# Designing a minibinder for a bacterial response regulatory domain

The target is a response regulatory domain-containing protein from bacteria.

Target sequence: MDKAILCVDDEKSILDSLKGQLKRNLGHDFIIEQAEDAKEAMEVLEELMLEQDIQVVVIVSDWLMPDIKGDEFLTEVHARWPGIKKILLTGHANVDAVQRLTNNDSLYAMLQKPWQEDELINTIQSGL

Starting binder: HPRTLAETRRLVRDFGRELQARGIIRVSPTLDTVTPLKKGPEARALFQEFFRLWFRLHELRRRAQQ

Modelled complex:
Amino acid sequence: MDKAILCVDDEKSILDSLKGQLKRNLGHDFIIEQAEDAKEAMEVLEELMLEQDIQVVVIVSDWLMPDIKGDEFLTEVHARWPGIKKILLTGHANVDAVQRLTNNDSLYAMLQKPWQEDELINTIQSGL
Amino acid sequence: HPRTLAETRRLVRDFGRELQARGIIRVSPTLDTVTPLKKGPEARALFQEFFRLWFRLHELRRRAQQ
């Protein structure tokens, strides 16, 4: 069964950096996919896992965007696919949303932006 | 008076080390990466207290870089 890692961020430069770092370190073993918001991310998850039989094992996300209820996205992902490890890259404080994620045990790890490549890769690999 | 960056970093490091020794979280030596390890209401309350300090540290570090 093919395996994938999904990157979610509304900033293209962040997505490009994530994709480059993940492909360089993990691209032999994992398909690296991306999405620019929660709606696209859900569509990608459904396509990969329900239609293509590809297991998404990790989501790397900065969902703390002003116009998106990102905790609703991650809560829905956890309810449907509790095995996906959710890693947050945070550049903004949203304590209430993080509290909700920790209350339902859906958060695997948090990294502060800017992040170090080796810390991101080690964090992903520890969750596999 | 409000805590300084140095005071906040020390609190995060010390509290993080305590929670890590108790198996409640894992925190990187840089303090940039945090993994919650333990479930339950007591662990959750400690996560929330730790995360408040951790986010404050991030805010202070960002301001100091301006």

The structures and binding effects described here, however plausible, are computed predictions rather than measurements.

## 1. R26Y

Does R26Y, in the binder's first strand, leave the target more firmly bound in the prediction? No, less firmly. R26 only grazes the target's Y108, and with tyrosine the complex cannot be modelled reliably. So marginal a contact does not explain the loss. The starting design remains the incumbent, the best so far.

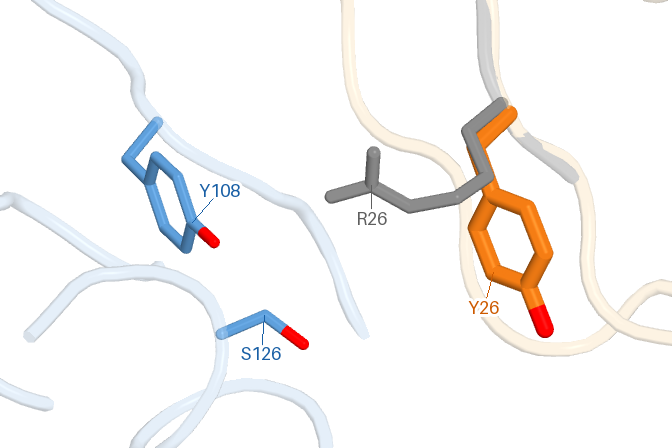
R26Y beside the target's Y108 and S126, with the old side chain gray, the new one orange and the target's residues blue. Here and below, any dashes link polar atoms that lie close in one sampled model; only those that persist from model to model count as bonds in the text.

## 2. P36V

Would P36V, in the binder's second strand, be a step backward? No, it is a large predicted step forward. P36 only skims the target's L107, Y108 and A109, whereas valine rests against Y108 and forms a backbone hydrogen bond with it. Proline lacks a backbone NH and suits strands poorly, so valine probably lets the pairing with the target extend.

Elsewhere, the binder's Q48, R52 and R62 gain contacts with the target's T102, V95 and H92, respectively. The binder's D32 no longer lies close to the target's like-charged E119, though its R44 loses a hydrogen bond. This variant becomes the incumbent.

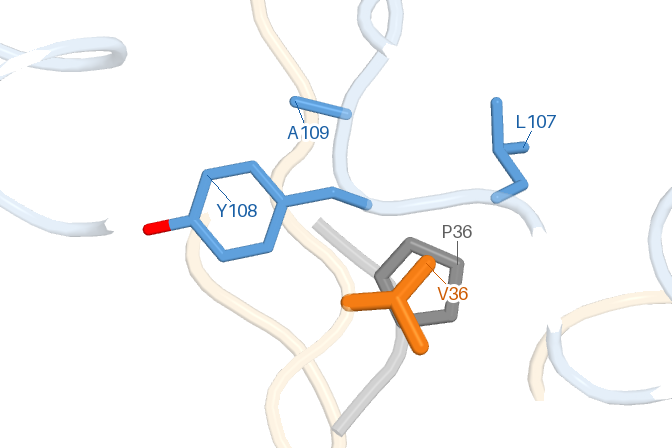
P36V with the target's L107, Y108 and A109.

## 3. F55L

What is the verdict on F55L, in the binder's second helix? Indifferent: predicted binding hardly changes. F55 lies against the target's A93, V95, V98 and M110. Leucine gives up M110, keeps the rest and adds N94, so a branched nonpolar side chain seems able to cover this patch too. The incumbent keeps F55.

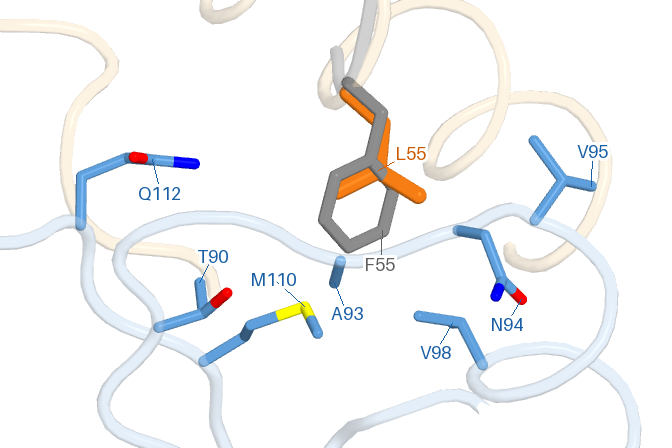
F55L among the target's T90, A93, N94, V95, V98, M110 and Q112.

## 4. V34D

Is the binder predicted to bind better with V34D? No, far worse. V34, in the second strand, shares a backbone hydrogen bond with the target's M110, while the aspartate variant has no dependable placement. Aspartate is a poor strand former, and its charge may be costly beside methionine, but that is conjecture without a trustworthy structure. V34 stays.

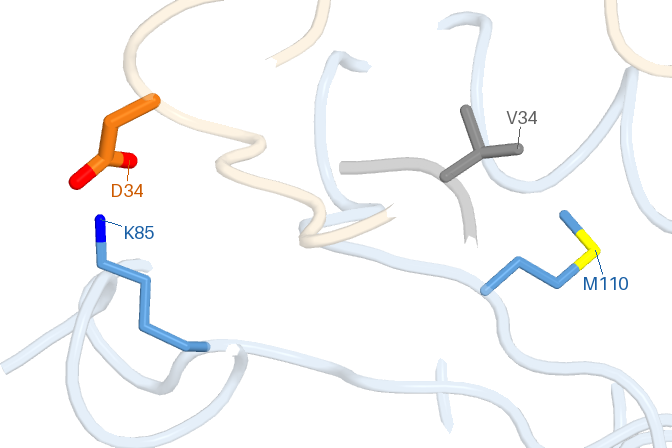
V34D laid onto the incumbent's pose, with the target's K85 and M110.

## 5. H58K

Does H58K push the predicted affinity up or down? Down. H58, in the second helix, leans on the target's Q112. Lysine instead touches the target's G91 and hydrogen-bonds to the backbone of T90. The binder's R61 picks up a hydrogen bond to Q112, but its F51, R52 and R62 each lose a contact. The new bonds apparently fail to repay the disturbance along the helix, and H58 is retained.

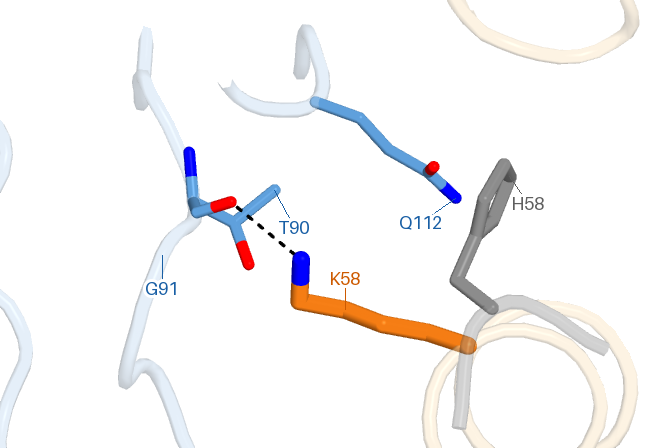
H58K near the target's T90, G91 and Q112.

## 6. V34F

Does the V34F variant gain or lose affinity relative to the incumbent? It is predicted to lose a great deal. Phenylalanine keeps the backbone bond to the target's M110 and adds side-chain contact there. However, the binder's S28 loses its hydrogen bond to the target's E119, and its Q48 and R52 lose contacts too. The ring may be bulky enough to shift the binder. Together with V34D, this suggests a need for something compact and nonpolar, and valine stays.

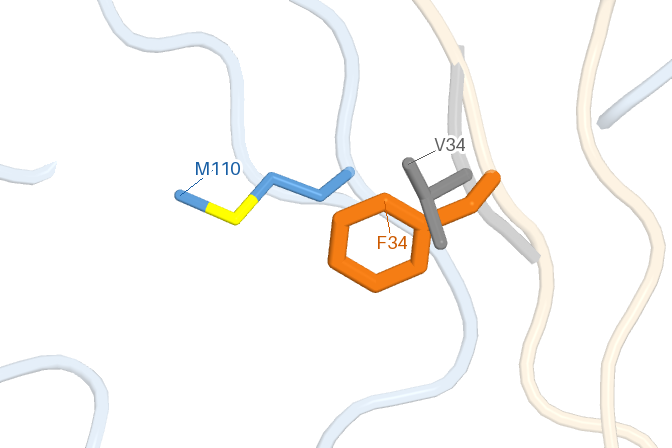
V34F beside the target's M110.

## 7. W54L

Is the target held more firmly in the model with W54L? No, much less firmly. W54, in the second helix, spans the target's T90, M110 and Q112, while leucine scarcely reaches M110. The binder's S28 and T30 also lose their hydrogen bonds to the target's E119. Tryptophan's broad rings likely fill a space that leucine cannot, so the mutation is dropped.

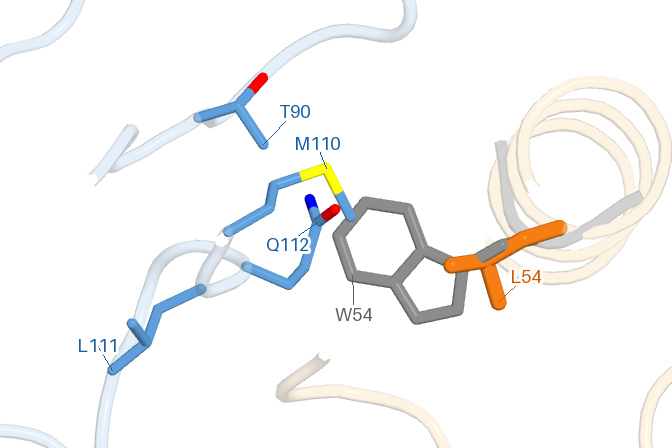
W54L with the target's T90, M110, L111 and Q112.

## 8. D32N

Would D32N, in the loop before the second strand, set the binder back? No, predicted binding improves. Both residues make the same backbone hydrogen bond with the target's Q112, and the binder's F55 now also touches the target's T90. Removing a negative charge in the neighborhood of the target's E119 may help. Their close approach had already vanished with P36V, however, so this explanation is tentative. D32N joins P36V in the incumbent.

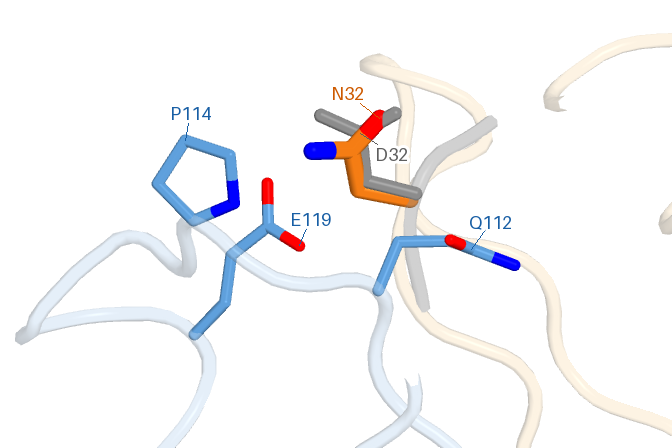
D32N near the target's Q112, P114 and E119.

## 9. Q48N

How does the prediction judge Q48N? Unfavorably: binding weakens. From the second helix, Q48 lies against the target's Q99 and T102, and hydrogen-bonds to T102, N103 and the backbone of Q99. Asparagine keeps only the bond to T102. It offers the same amide on a chain shorter by one carbon, so reach is probably what is missing. Q48 stays.

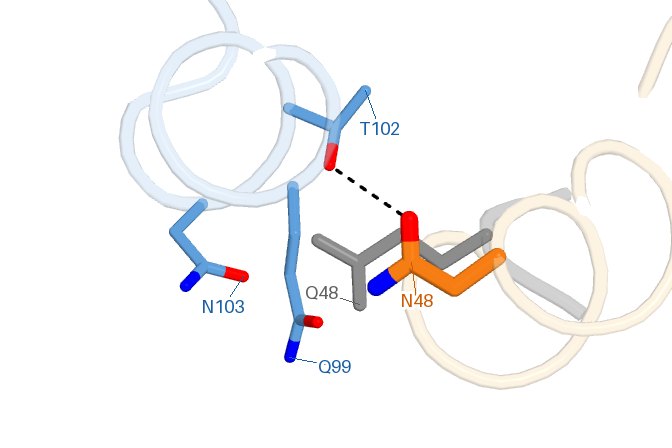
Q48N facing the target's Q99, T102 and N103.

## 10. K39E

Does K39E improve computed binding? No, it worsens it. K39, in the loop after the second strand, sits against the target's D105. Glutamate keeps that contact but brings negative charges together, and the binder's G40 loses its backbone hydrogen bond to D105. Repulsion is the likely cause, and the incumbent keeps lysine.

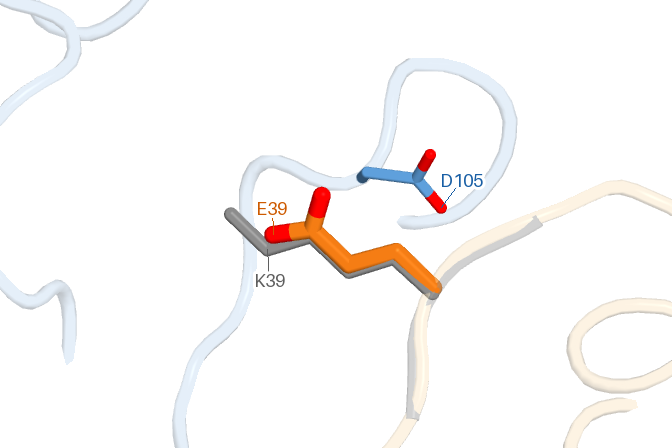
K39E beside the target's D105.

## 11. F51L

Which way does F51L move the predicted affinity? Neither way, it seems. F51, in the second helix, touches the target's V98, L107 and M110, and leucine retains only M110. The binder's V36 regains contact with the target's Y108, while its F55 loses the target's T90. Nonpolar contact with M110 may be enough here, but with no gain, F51 remains.

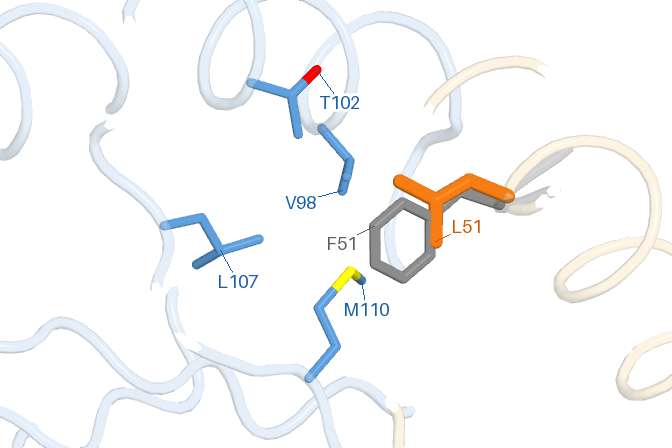
F51L among the target's V98, T102, L107 and M110.

## 12. T35I

Is affinity gained or lost with T35I? Neither; in the model it is about conserved. T35, in the second strand, contacts the target's Y108 and A109, and isoleucine trades A109 for T123. Both side chains branch near the backbone, a shape that suits strands, so threonine's hydroxyl appears dispensable. The incumbent is unchanged.

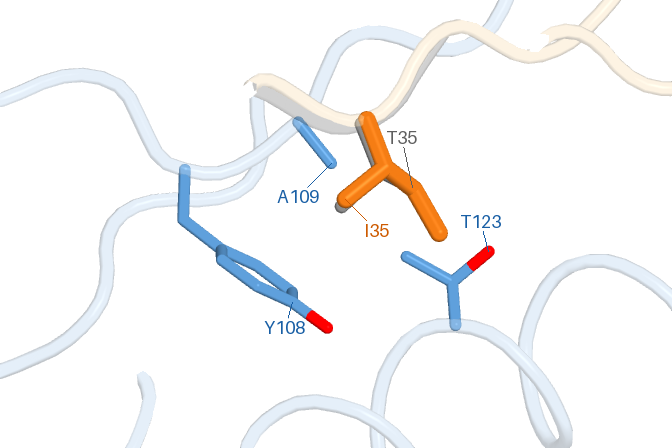
T35I with the target's Y108, A109 and T123.

## 13. F55Y

Does F55Y give a firmer predicted hold on the target? No, a much weaker one. Tyrosine hydrogen-bonds to the backbone of the target's A93 and touches A93 and V95, but gives up phenylalanine's contacts with T90, V98 and M110. Other contacts rearrange, and the binder's G40 loses its bond to the target's D105. Accommodating the hydroxyl seems to draw the ring off its largely nonpolar seat. F55 stays.

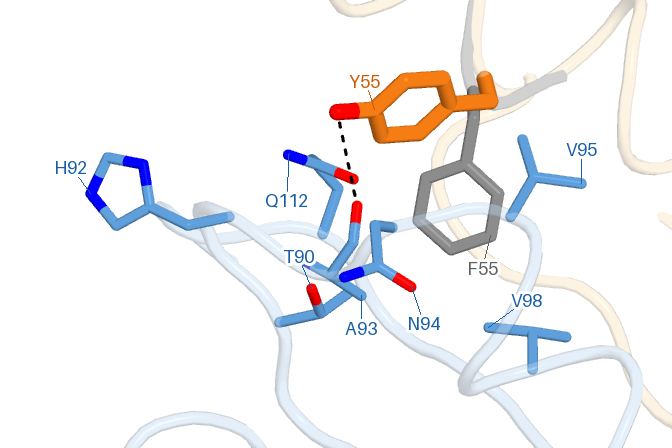
F55Y among the target's T90, H92, A93, N94, V95, V98 and Q112.

## 14. F51M

Would F51M be a step backward? No, the prediction is more like standing still. Methionine keeps the target's V98 and M110, and exchanges L107 for L101 and T102. As with leucine, a different nonpolar shape is tolerated, which suggests that this position does not need an aromatic ring. The mutation is not carried forward.

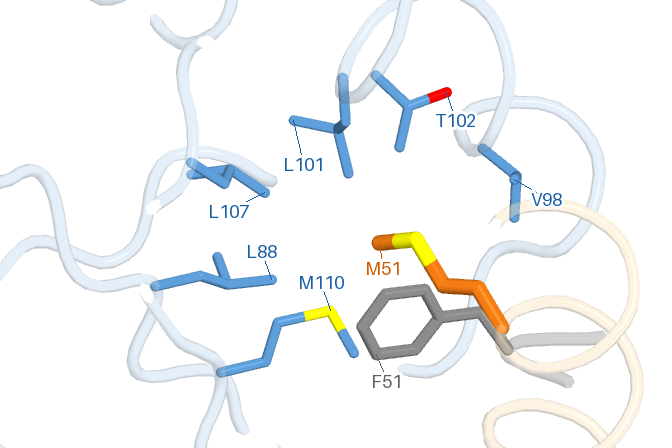
F51M with the target's L88, V98, L101, T102, L107 and M110.

## 15. R52E

What is the verdict on R52E, in the second helix? Unfavorable: predicted binding is weaker. Arginine and glutamate both touch the target's V95, so the contacts do not explain the difference. The target is acidic overall and may disfavor added negative charge. R52 is kept.

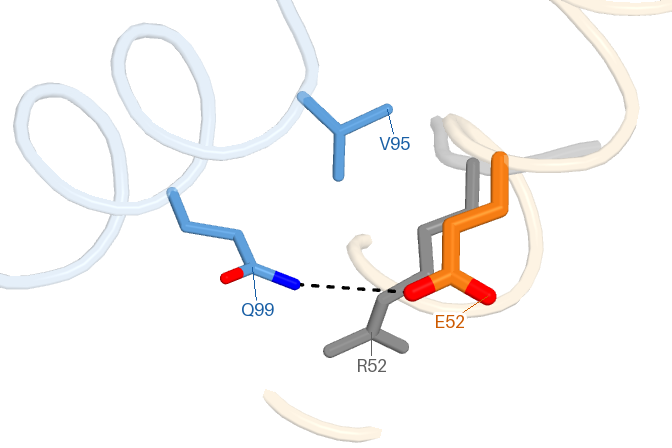
R52E near the target's V95 and Q99.

## 16. F47Y

Is the binder expected to bind better with F47Y? No, about the same. Tyrosine preserves this second-helix residue's contact with the target's T102 and adds a hydrogen bond to D105, while the binder's R52 loses the target's V95. The new bond may do little more than replace bonds to water. The incumbent keeps F47.

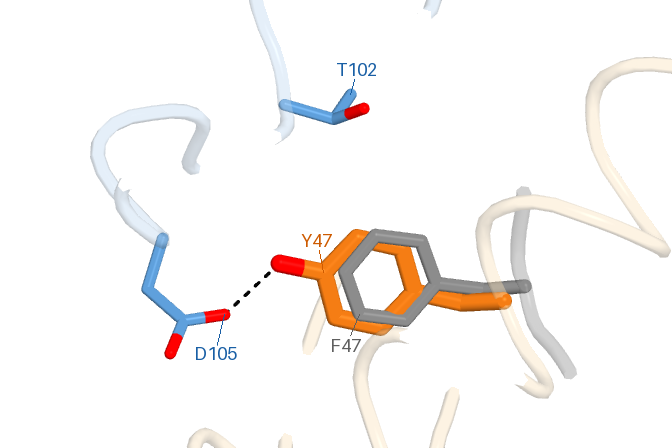
F47Y beside the target's T102 and D105.

## 17. W54T

Does W54T send the computed affinity up or down? Sharply down. Where tryptophan covers the target's T90, M110 and Q112, threonine merely brushes M110 and Q112. Nonpolar leucine and polar threonine both fare badly, which points to lost size and surface as the shared problem. W54 stays.

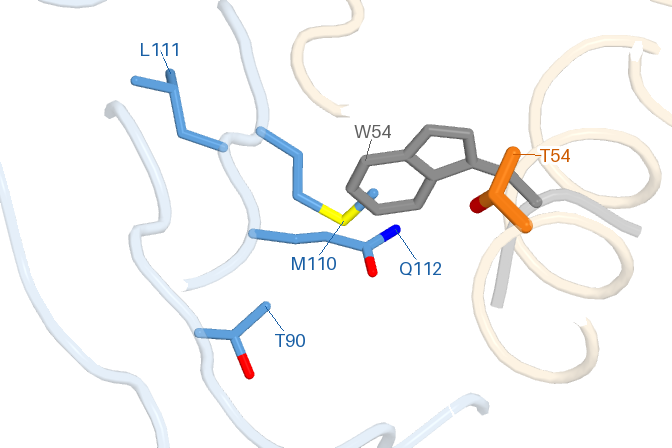
W54T with the target's T90, M110, L111 and Q112.

## 18. F55M

Does the F55M variant gain or lose affinity? It is predicted to lose some. Methionine keeps the target's A93 and V98 but not T90 or M110, and the binder's W54 also loses T90. Leucine was tolerated on the previous incumbent despite leaving M110, so that contact alone is unlikely to explain the result. A slender, flexible chain may fill the site less well than a ring or a branched one. F55 is retained.

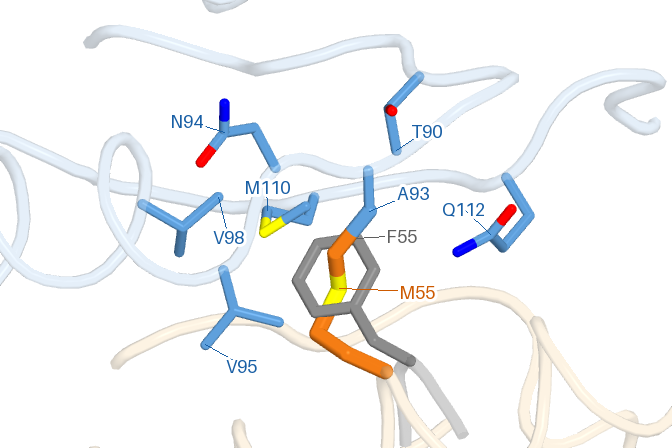
F55M among the target's T90, A93, N94, V95, V98, M110 and Q112.

## 19. T33S

Is the target bound more firmly in the model with T33S? No, less firmly. T33, in the second strand, rests on the target's L111 and hydrogen-bonds to E119. Serine still touches L111 but loses the bond, despite having a hydroxyl. Threonine's methyl group probably helps to orient that hydroxyl and favor the strand shape. T33 stays.

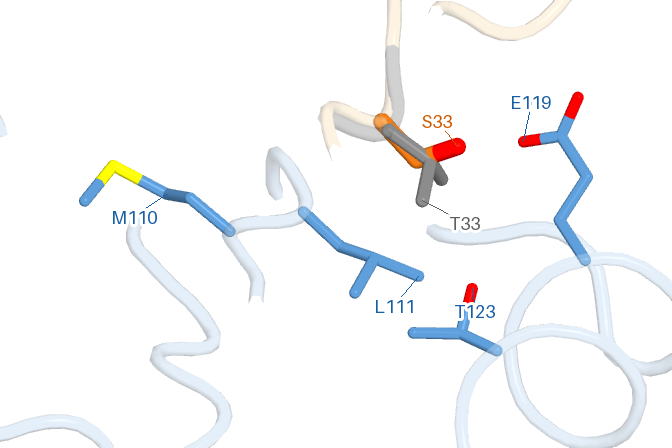
T33S with the target's M110, L111, E119 and T123.

## What this target wants from a binder

The best design overall carries P36V+D32N. It is predicted to bind far better than the starting design, with a confidently modelled interface.

Final binder: HPRTLAETRRLVRDFGRELQARGIIRVSPTLNTVTVLKKGPEARALFQEFFRLWFRLHELRRRAQQ

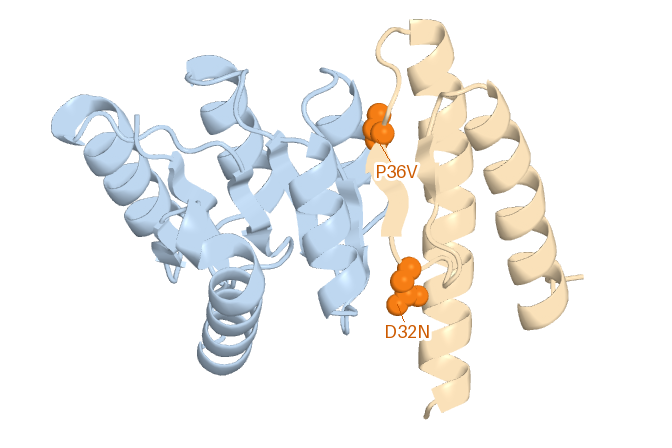
The whole final complex, with the target pale blue, the binder pale orange and the side chains changed from the start as orange spheres.

The predictions favor backbone pairing of the binder's N32, V34 and V36 with the target's Q112, M110 and Y108. They prefer a neutral amide at binder position 32, compact valine at 34, and valine over proline at 36. Threonine at 33 joins the binder's S28 and T30 in bonding to the target's E119, while position 35 accepts threonine or isoleucine.

On the binder's second helix, they favor broad tryptophan at 54 and phenylalanine or perhaps leucine at 55, covering the target's surface around T90, V98 and M110. Position 51 accepts several sizable nonpolar side chains, and 47 accepts phenylalanine or tyrosine. Glutamine's reach suits 48, histidine suits 58, and positive charge is preferred to negative at 39 and 52. The binder's R44, never varied, forms a salt bridge with the target's D105.

The predictions most strongly disfavor aspartate or a bulky ring at binder position 34, smaller side chains at 54, and tyrosine at 55. They also argue against tyrosine at 26, methionine at 55, lysine at 58, and trimming the side chain at 33 or 48.